Designing a minibinder against a bacterial DUF3301 domain-containing protein

Target sequence: MLNYIVFFLIVGLIWYWWNSISAYEIAYKKAKAACGRLELQFLDDTLDVIKFRLVRHPHGYMQISRVYEFEFSSDGNSRYKGYVTLHGQKYEHIDMDAYRIEEKEV

Starting binder sequence, 86 residues: DVALIAAHPQAVIAYLRDKVKEVKKIREKRDELGGSEELEEEMLRIRDYIYPISYILLKIAAKRGDKKLSSQTLDVDNYVDDIINQ

The site on this DUF3301 domain-containing protein combines a helical stretch from Lys30 to Leu38, a strand from Tyr91 to Met96, and adjoining loops carrying Glu39 and Asp97. The starting binder lays its fourth helix against the target's helix and strand, while its third helix reaches target Arg37, Leu38 and Glu39.

All structures and binding changes here come from calculation, and none from experiment. Each candidate is made by mutating the incumbent, the best design so far, and is compared with it.

1. What does mutating binder lysine 63 to alanine do? Result: The mutation is predicted to be neutral. Lys63, in the third helix, has no stable contact with the target, and Ala63 only grazes target Ile101, so there seems little to gain or lose. The starting design remains the incumbent.

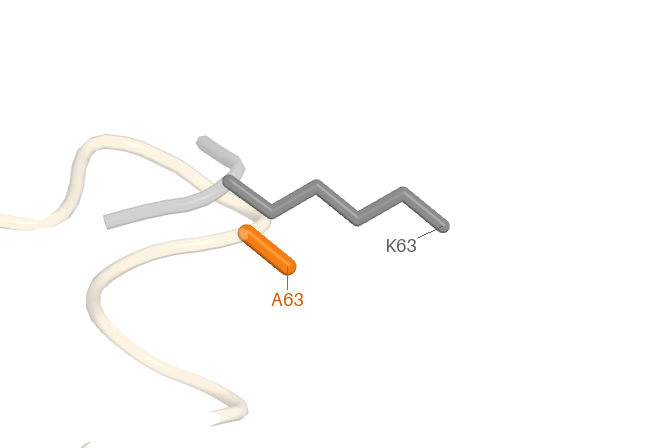
Binder lysine 63 to alanine, with the old side chain gray and the new one orange; target residues, in views that include them, are blue. The close-ups each come from a single predicted structure, whose polar contacts are dashed; a bond that most other predictions lack is treated as absent in the text.

2. How does the binder fare with lysine 59 changed to leucine? Result: The calculation disfavors it, and Lys59 stays. This third-helix lysine forms a salt bridge with target Glu39, which uncharged leucine cannot do. That loss is a plausible cause, though the candidate has no reliable modelled placement in which to check it.

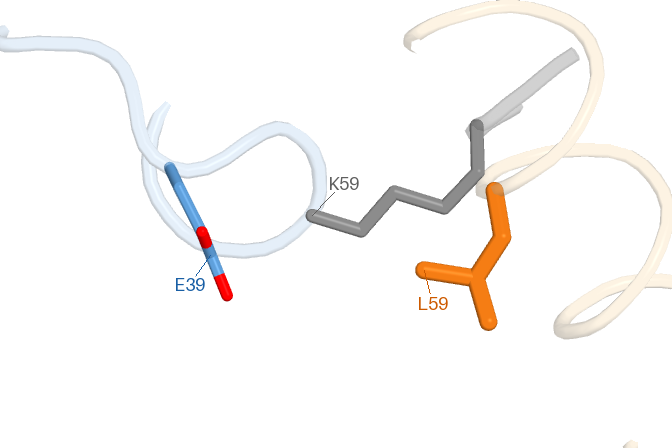
Binder lysine 59 to leucine, beside target Glu39.

3. What follows from changing asparagine 78 to tyrosine and aspartate 81 to glutamine in the binder's fourth helix? Result: The pair is predicted to be strongly deleterious and is discarded. Asn78 rests against target Lys30 and Tyr91 and hydrogen-bonds to Arg37 and Tyr91, while Asp81 pairs with the charge of target Lys30. The mutations add bulk and remove a charge, but the new arrangement is too uncertain to blame either.

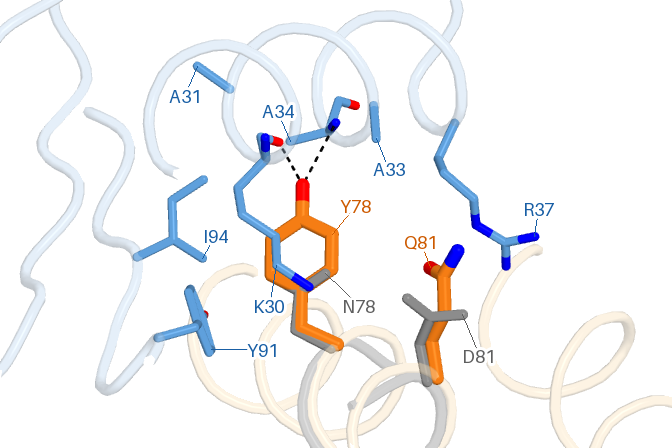
Binder asparagine 78 to tyrosine and aspartate 81 to glutamine, with target residues including Lys30, Arg37 and Tyr91.

4. What if binder aspartate 18 goes to glycine and asparagine 78 to phenylalanine? Result: This candidate is computed to be favorable and becomes the incumbent, carrying both mutations. Phe78 gives up the asparagine's hydrogen bonds and nestles among target Lys30, Ala33, Ala34, Arg37, Tyr91 and Ile94, while binder Asp81 loses its salt bridge to target Lys30. The nonpolar side chains and the carbon stems of lysine and arginine plausibly suit a hydrophobic ring. Position 18, in the second helix, has no lasting target contact either way, but its share is not separated out.

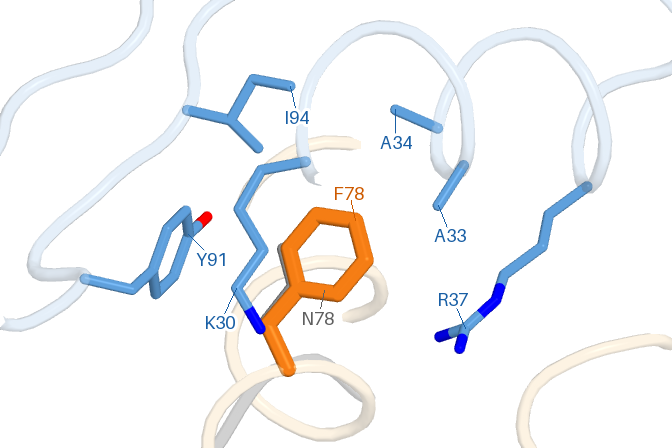
Binder asparagine 78 to phenylalanine, among target Lys30, Ala33, Ala34, Arg37, Tyr91 and Ile94.

5. What is the effect of binder serine 70 to isoleucine? Result: The mutation is predicted to be beneficial and is carried forward. Ser70, in the fourth helix, has no regular partner on the target, whereas Ile70 lies against target Leu38. Binder Leu58 also picks up contact with target Arg37. Covering a leucine with another aliphatic side chain probably extends the hydrophobic interface.

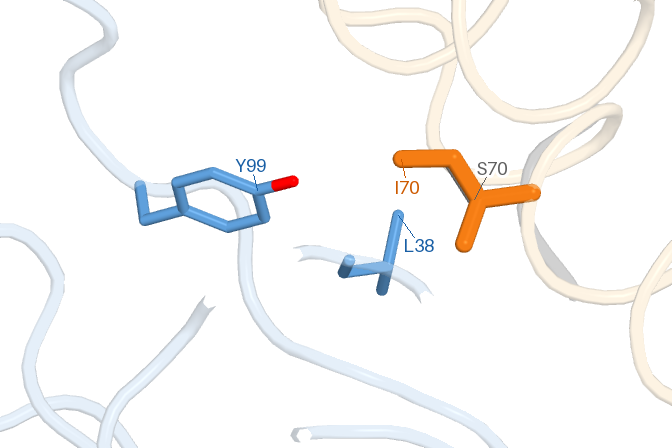
Binder serine 70 to isoleucine, with target Leu38 and Tyr99.

6. How does binder phenylalanine 78 to tyrosine compare? Result: It is computed to be unfavorable, so Phe78 stays. In the incumbent, the ring touches target Lys30, Ala33, Ala34, Arg37 and Tyr91. Tyr78 hydrogen-bonds to the backbone of target Lys30 and Ala34 but no longer packs against Ala34 or Arg37. The new bonds apparently do not repay the lost packing and the cost of burying a hydroxyl.

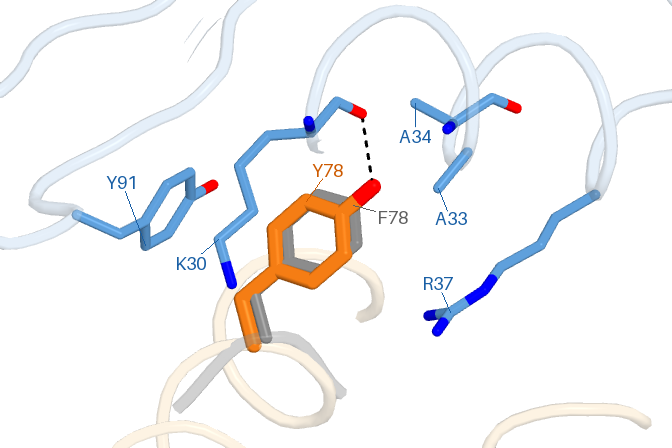
Binder phenylalanine 78 to tyrosine, among target Lys30, Ala33, Ala34, Arg37 and Tyr91.

7. What comes of binder glutamate 41 to lysine together with lysine 63 to alanine? Result: The pair is predicted to be harmless, without displacing the incumbent. Position 41, in the third helix, engages no target residue with either charge. Ala63 loses only the lysine's glancing contact with target Ile101 and Glu103, which appears dispensable.

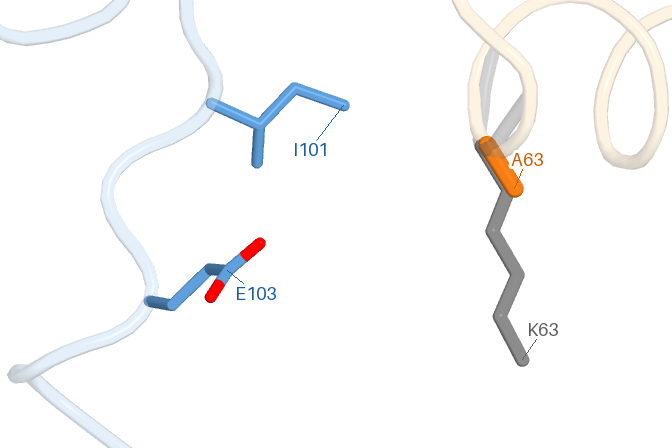
Binder lysine 63 to alanine, with target Ile101 and Glu103.

8. And binder glutamate 41 to lysine alone? Result: The calculation neither favors nor disfavors it, and it is not kept. Neither side chain holds a contact with the target, which likely explains why even a charge reversal is tolerated.

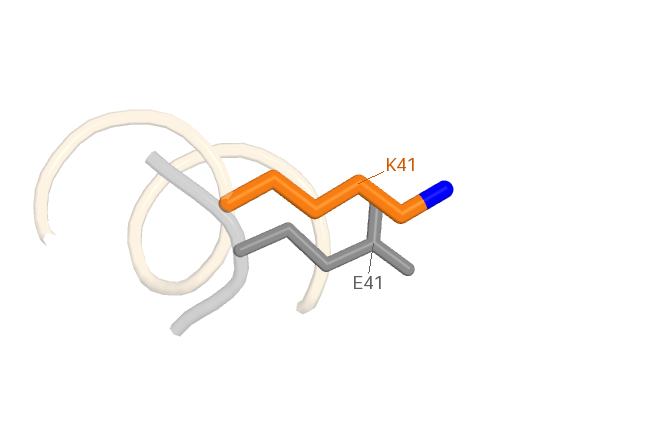
Binder glutamate 41 to lysine, with no target residue near enough to draw.

9. What happens with binder arginine 27 to lysine and tyrosine 51 to phenylalanine? Result: The predicted effect is neutral, and the incumbent stands. Position 27, in the second helix, stays positive and out of the interface. Tyr51, in the third, merely brushes target Arg37, and Phe51 gives up that touch at no evident cost.

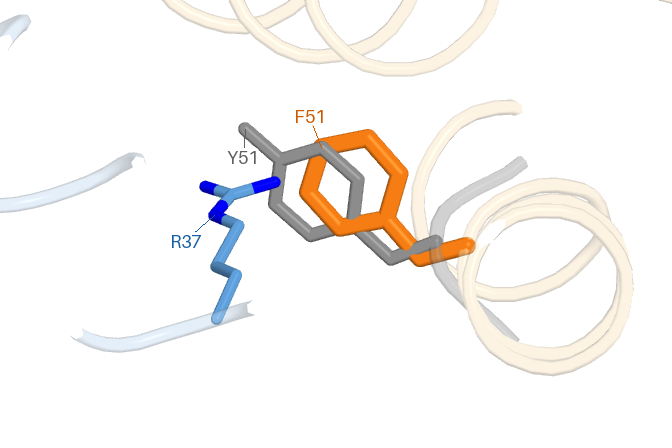
Binder tyrosine 51 to phenylalanine, beside target Arg37.

10. What do binder valine 23 to alanine and glutamate 40 to leucine do together? Result: They are predicted to be harmless but bring no gain, so neither is adopted. These positions, in the second and third helices respectively, make no persistent target contact before or after mutation.

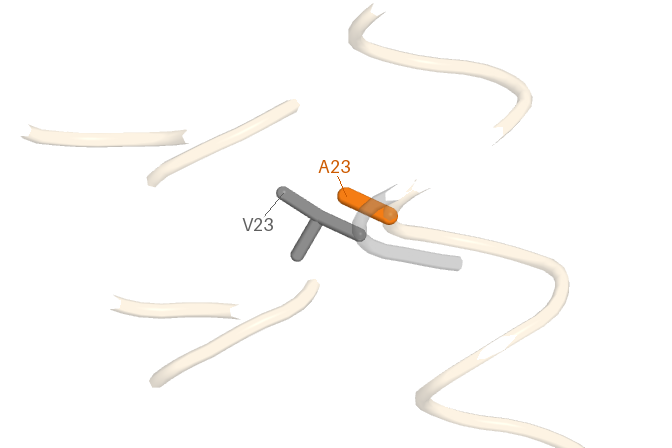
Binder valine 23 to alanine, with no target residue in drawing range.

11. How does binder valine 23 to alanine fare by itself? Result: It too is predicted to be neutral, leaving the incumbent in place. Trimming this side chain removes no target contact. Set beside the previous candidate, this suggests that Leu40 has little effect either.

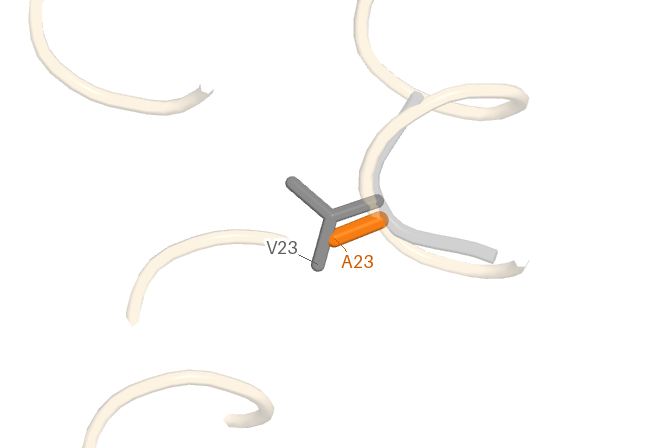
Binder valine 23 to alanine, without any target residue close enough to show.

12. What about leucine 58 to phenylalanine with lysine 63 to glutamate, both in the binder's third helix? Result: The combination is predicted to be harmful and is dropped. Leu58 sits against target Arg37 and Leu38, but Phe58 keeps only Arg37. Glu63 loses the lysine's faint contact with target Ile101 and Glu103. A flat ring may fit Leu38 poorly, or the new negative charge may be unwelcome near target Glu103; the pair cannot distinguish these.

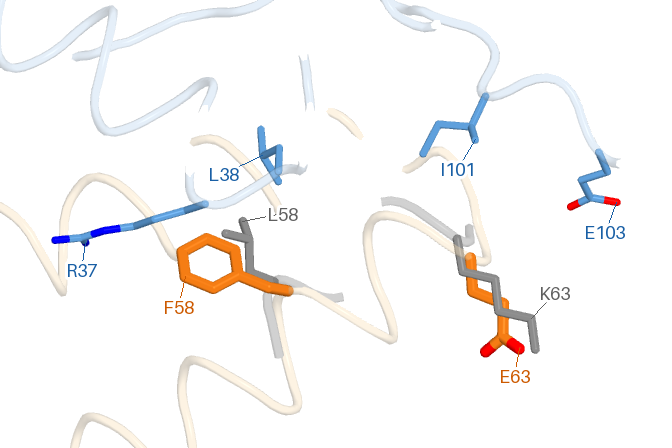
Binder leucine 58 to phenylalanine and lysine 63 to glutamate, with target Arg37, Leu38, Ile101 and Glu103.

13. What results from binder histidine 8 to asparagine and phenylalanine 78 to glutamate? Result: The candidate is disfavored by the calculation and set aside. Position 8, in a loop, stays out of the interface. Glu78 forms salt bridges with target Lys30 and Arg37 and still touches Tyr91, but leaves Ala33 and Ala34. Binder Lys67 and Asp81 gain salt bridges to target Asp95 and Lys30 respectively, and binder Leu74 meets target Arg37. If position 78 is responsible, these gains seem not to replace the ring's nonpolar packing.

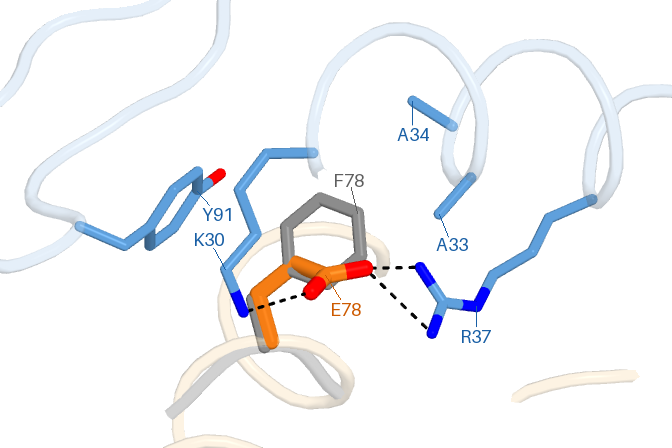
Binder phenylalanine 78 to glutamate, among target Lys30, Ala33, Ala34, Arg37 and Tyr91.

14. What if binder serine 71 to threonine accompanies phenylalanine 78 to tyrosine? Result: This is computed to be highly unfavorable, and the incumbent holds. Ser71, in the fourth helix, hydrogen-bonds to the backbone of target Ile94. Tyr78 alone costs less, so Thr71 appears to deepen the loss, at least in this pairing. Its extra methyl may crowd the target strand, though no dependable bound structure is available to show it.

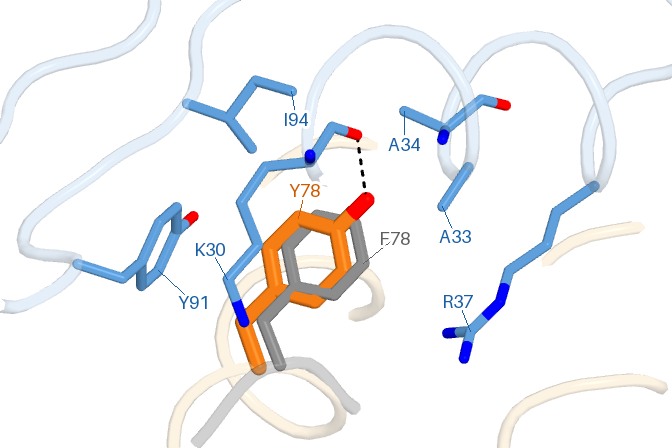
Binder phenylalanine 78 to tyrosine, with target residues including Ala34, Tyr91 and Ile94.

15. How do binder lysine 67 to aspartate and isoleucine 70 to tyrosine fare? Result: Together they are predicted to be severely harmful, and neither is kept. Lys67, in the fourth helix, forms a salt bridge with target Asp97, and Ile70 covers target Leu38. Aspartate could repel Asp97, and tyrosine could be too bulky. Both ideas remain inferences, since the candidate cannot be placed on the target with confidence.

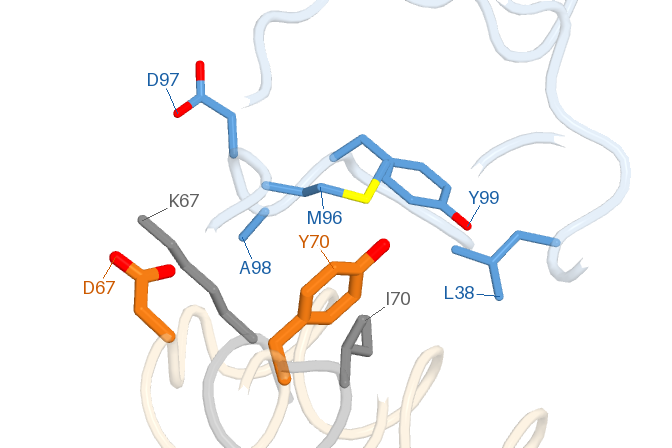
Binder lysine 67 to aspartate and isoleucine 70 to tyrosine, with target Leu38 and Met96 through Tyr99.

16. What does binder tyrosine 55 to serine change? Result: The mutation is predicted to be neutral and is not carried forward. Tyr55, in the third helix, has no settled target contact, whereas Ser55 hydrogen-bonds to target Arg37. Binder Tyr51 also comes to rest against that arginine, but binder Lys59 loses its salt bridge to target Glu39. The gains and the loss may cancel.

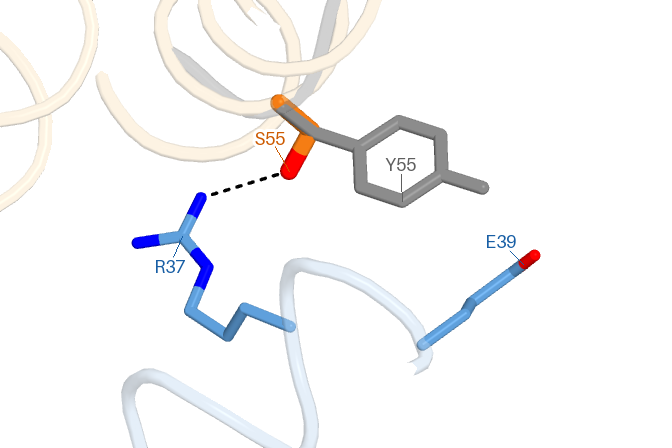
Binder tyrosine 55 to serine, with target Arg37 and Glu39.

17. What is the outcome of binder leucine 74 to valine with phenylalanine 78 to leucine? Result: The calculation strongly disfavors the pair, so the incumbent stays. Leu74 contacts target Ala34 and Ile94, one helical turn from Phe78. Both replacements are hydrophobic but smaller, and may leave this patch underfilled. The candidate's placement is uncertain, and neither mutation is tested alone.

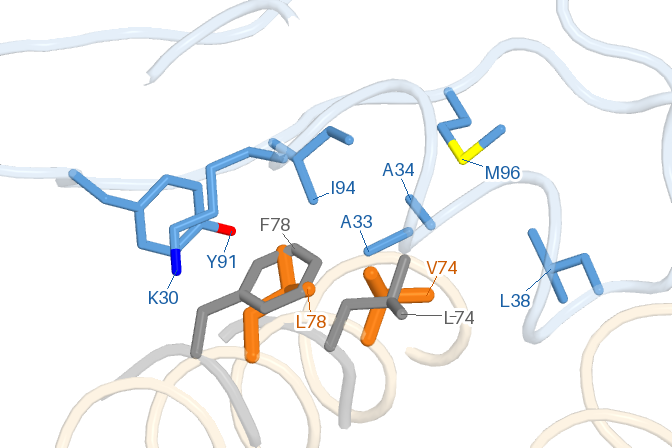
Binder leucine 74 to valine and phenylalanine 78 to leucine, with target residues including Ala34, Tyr91 and Ile94.

18. What happens with binder valine 2 to alanine and arginine 30 to tyrosine? Result: The pair is predicted to be helpful, and this candidate becomes the incumbent. Neither position, in the first and second helices respectively, holds a target contact before or after mutation. The contacts do not explain the gain, and neither mutation can be credited alone.

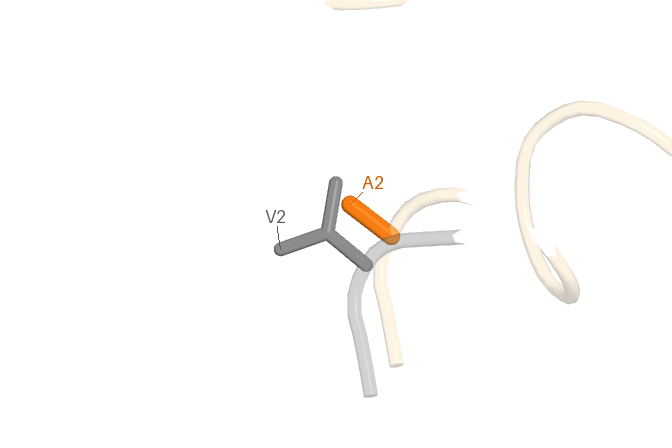
Binder valine 2 to alanine, with no target residue near enough to appear.

The best design overall is candidate 18, with this sequence: DAALIAAHPQAVIAYLRGKVKEVKKIREKYDELGGSEELEEEMLRIRDYIYPISYILLKIAAKRGDKKLISQTLDVDFYVDDIINQ

It carries valine 2 to alanine, aspartate 18 to glycine, arginine 30 to tyrosine, serine 70 to isoleucine and asparagine 78 to phenylalanine. The calculation strongly favors it over the starting design and models its interface with confidence.

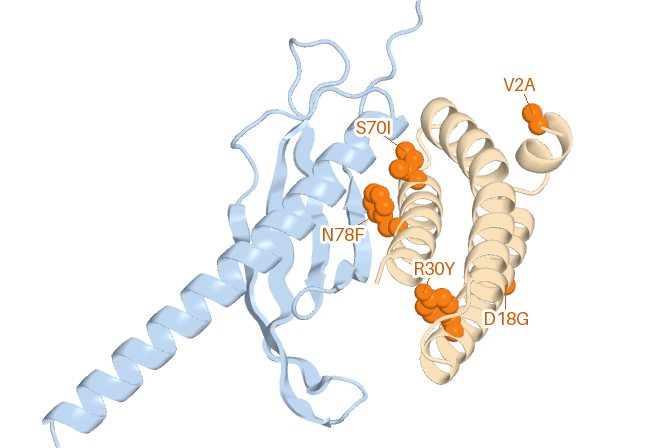
The whole final complex, with the target pale blue, the binder pale orange and the side chains that differ from the start as orange spheres.

Against this target, the predictions favor a well-filled hydrophobic center. That means phenylalanine at binder position 78, between the target's helix and its Tyr91; leucine at 74, against target Ala34 and Ile94; and aliphatic side chains, Ile70 and Leu58, over target Leu38.

Around that center, the favored designs keep complementary charges: binder Lys59 and Lys67 face target Glu39 and Asp97, and binder Asp77 and Asp82 face target Arg37 and Lys30. Along the target strand, the binder's small Ser71 and its Asp75 hydrogen-bond to the backbone of Ile94, and Asp75 also bonds to target Tyr91 and His93. Binder Tyr79 lies on target Tyr91 and bonds to the backbone of Glu92. Positions 75, 77, 79 and 82 are never mutated, so their roles rest on modelled contacts alone.

The predictions argue against replacing binder Phe78 with tyrosine or Lys59 with leucine. With less certainty, because the mutations come in pairs, they also argue against glutamate at 78, smaller side chains at 74 and 78, threonine at 71, aromatic rings at 58 or 70, and acidic residues at 63 or 67. Extra hydrogen bonds or salt bridges do not by themselves improve predicted binding, and mutations away from the interface are usually, though not always, computed to be neutral.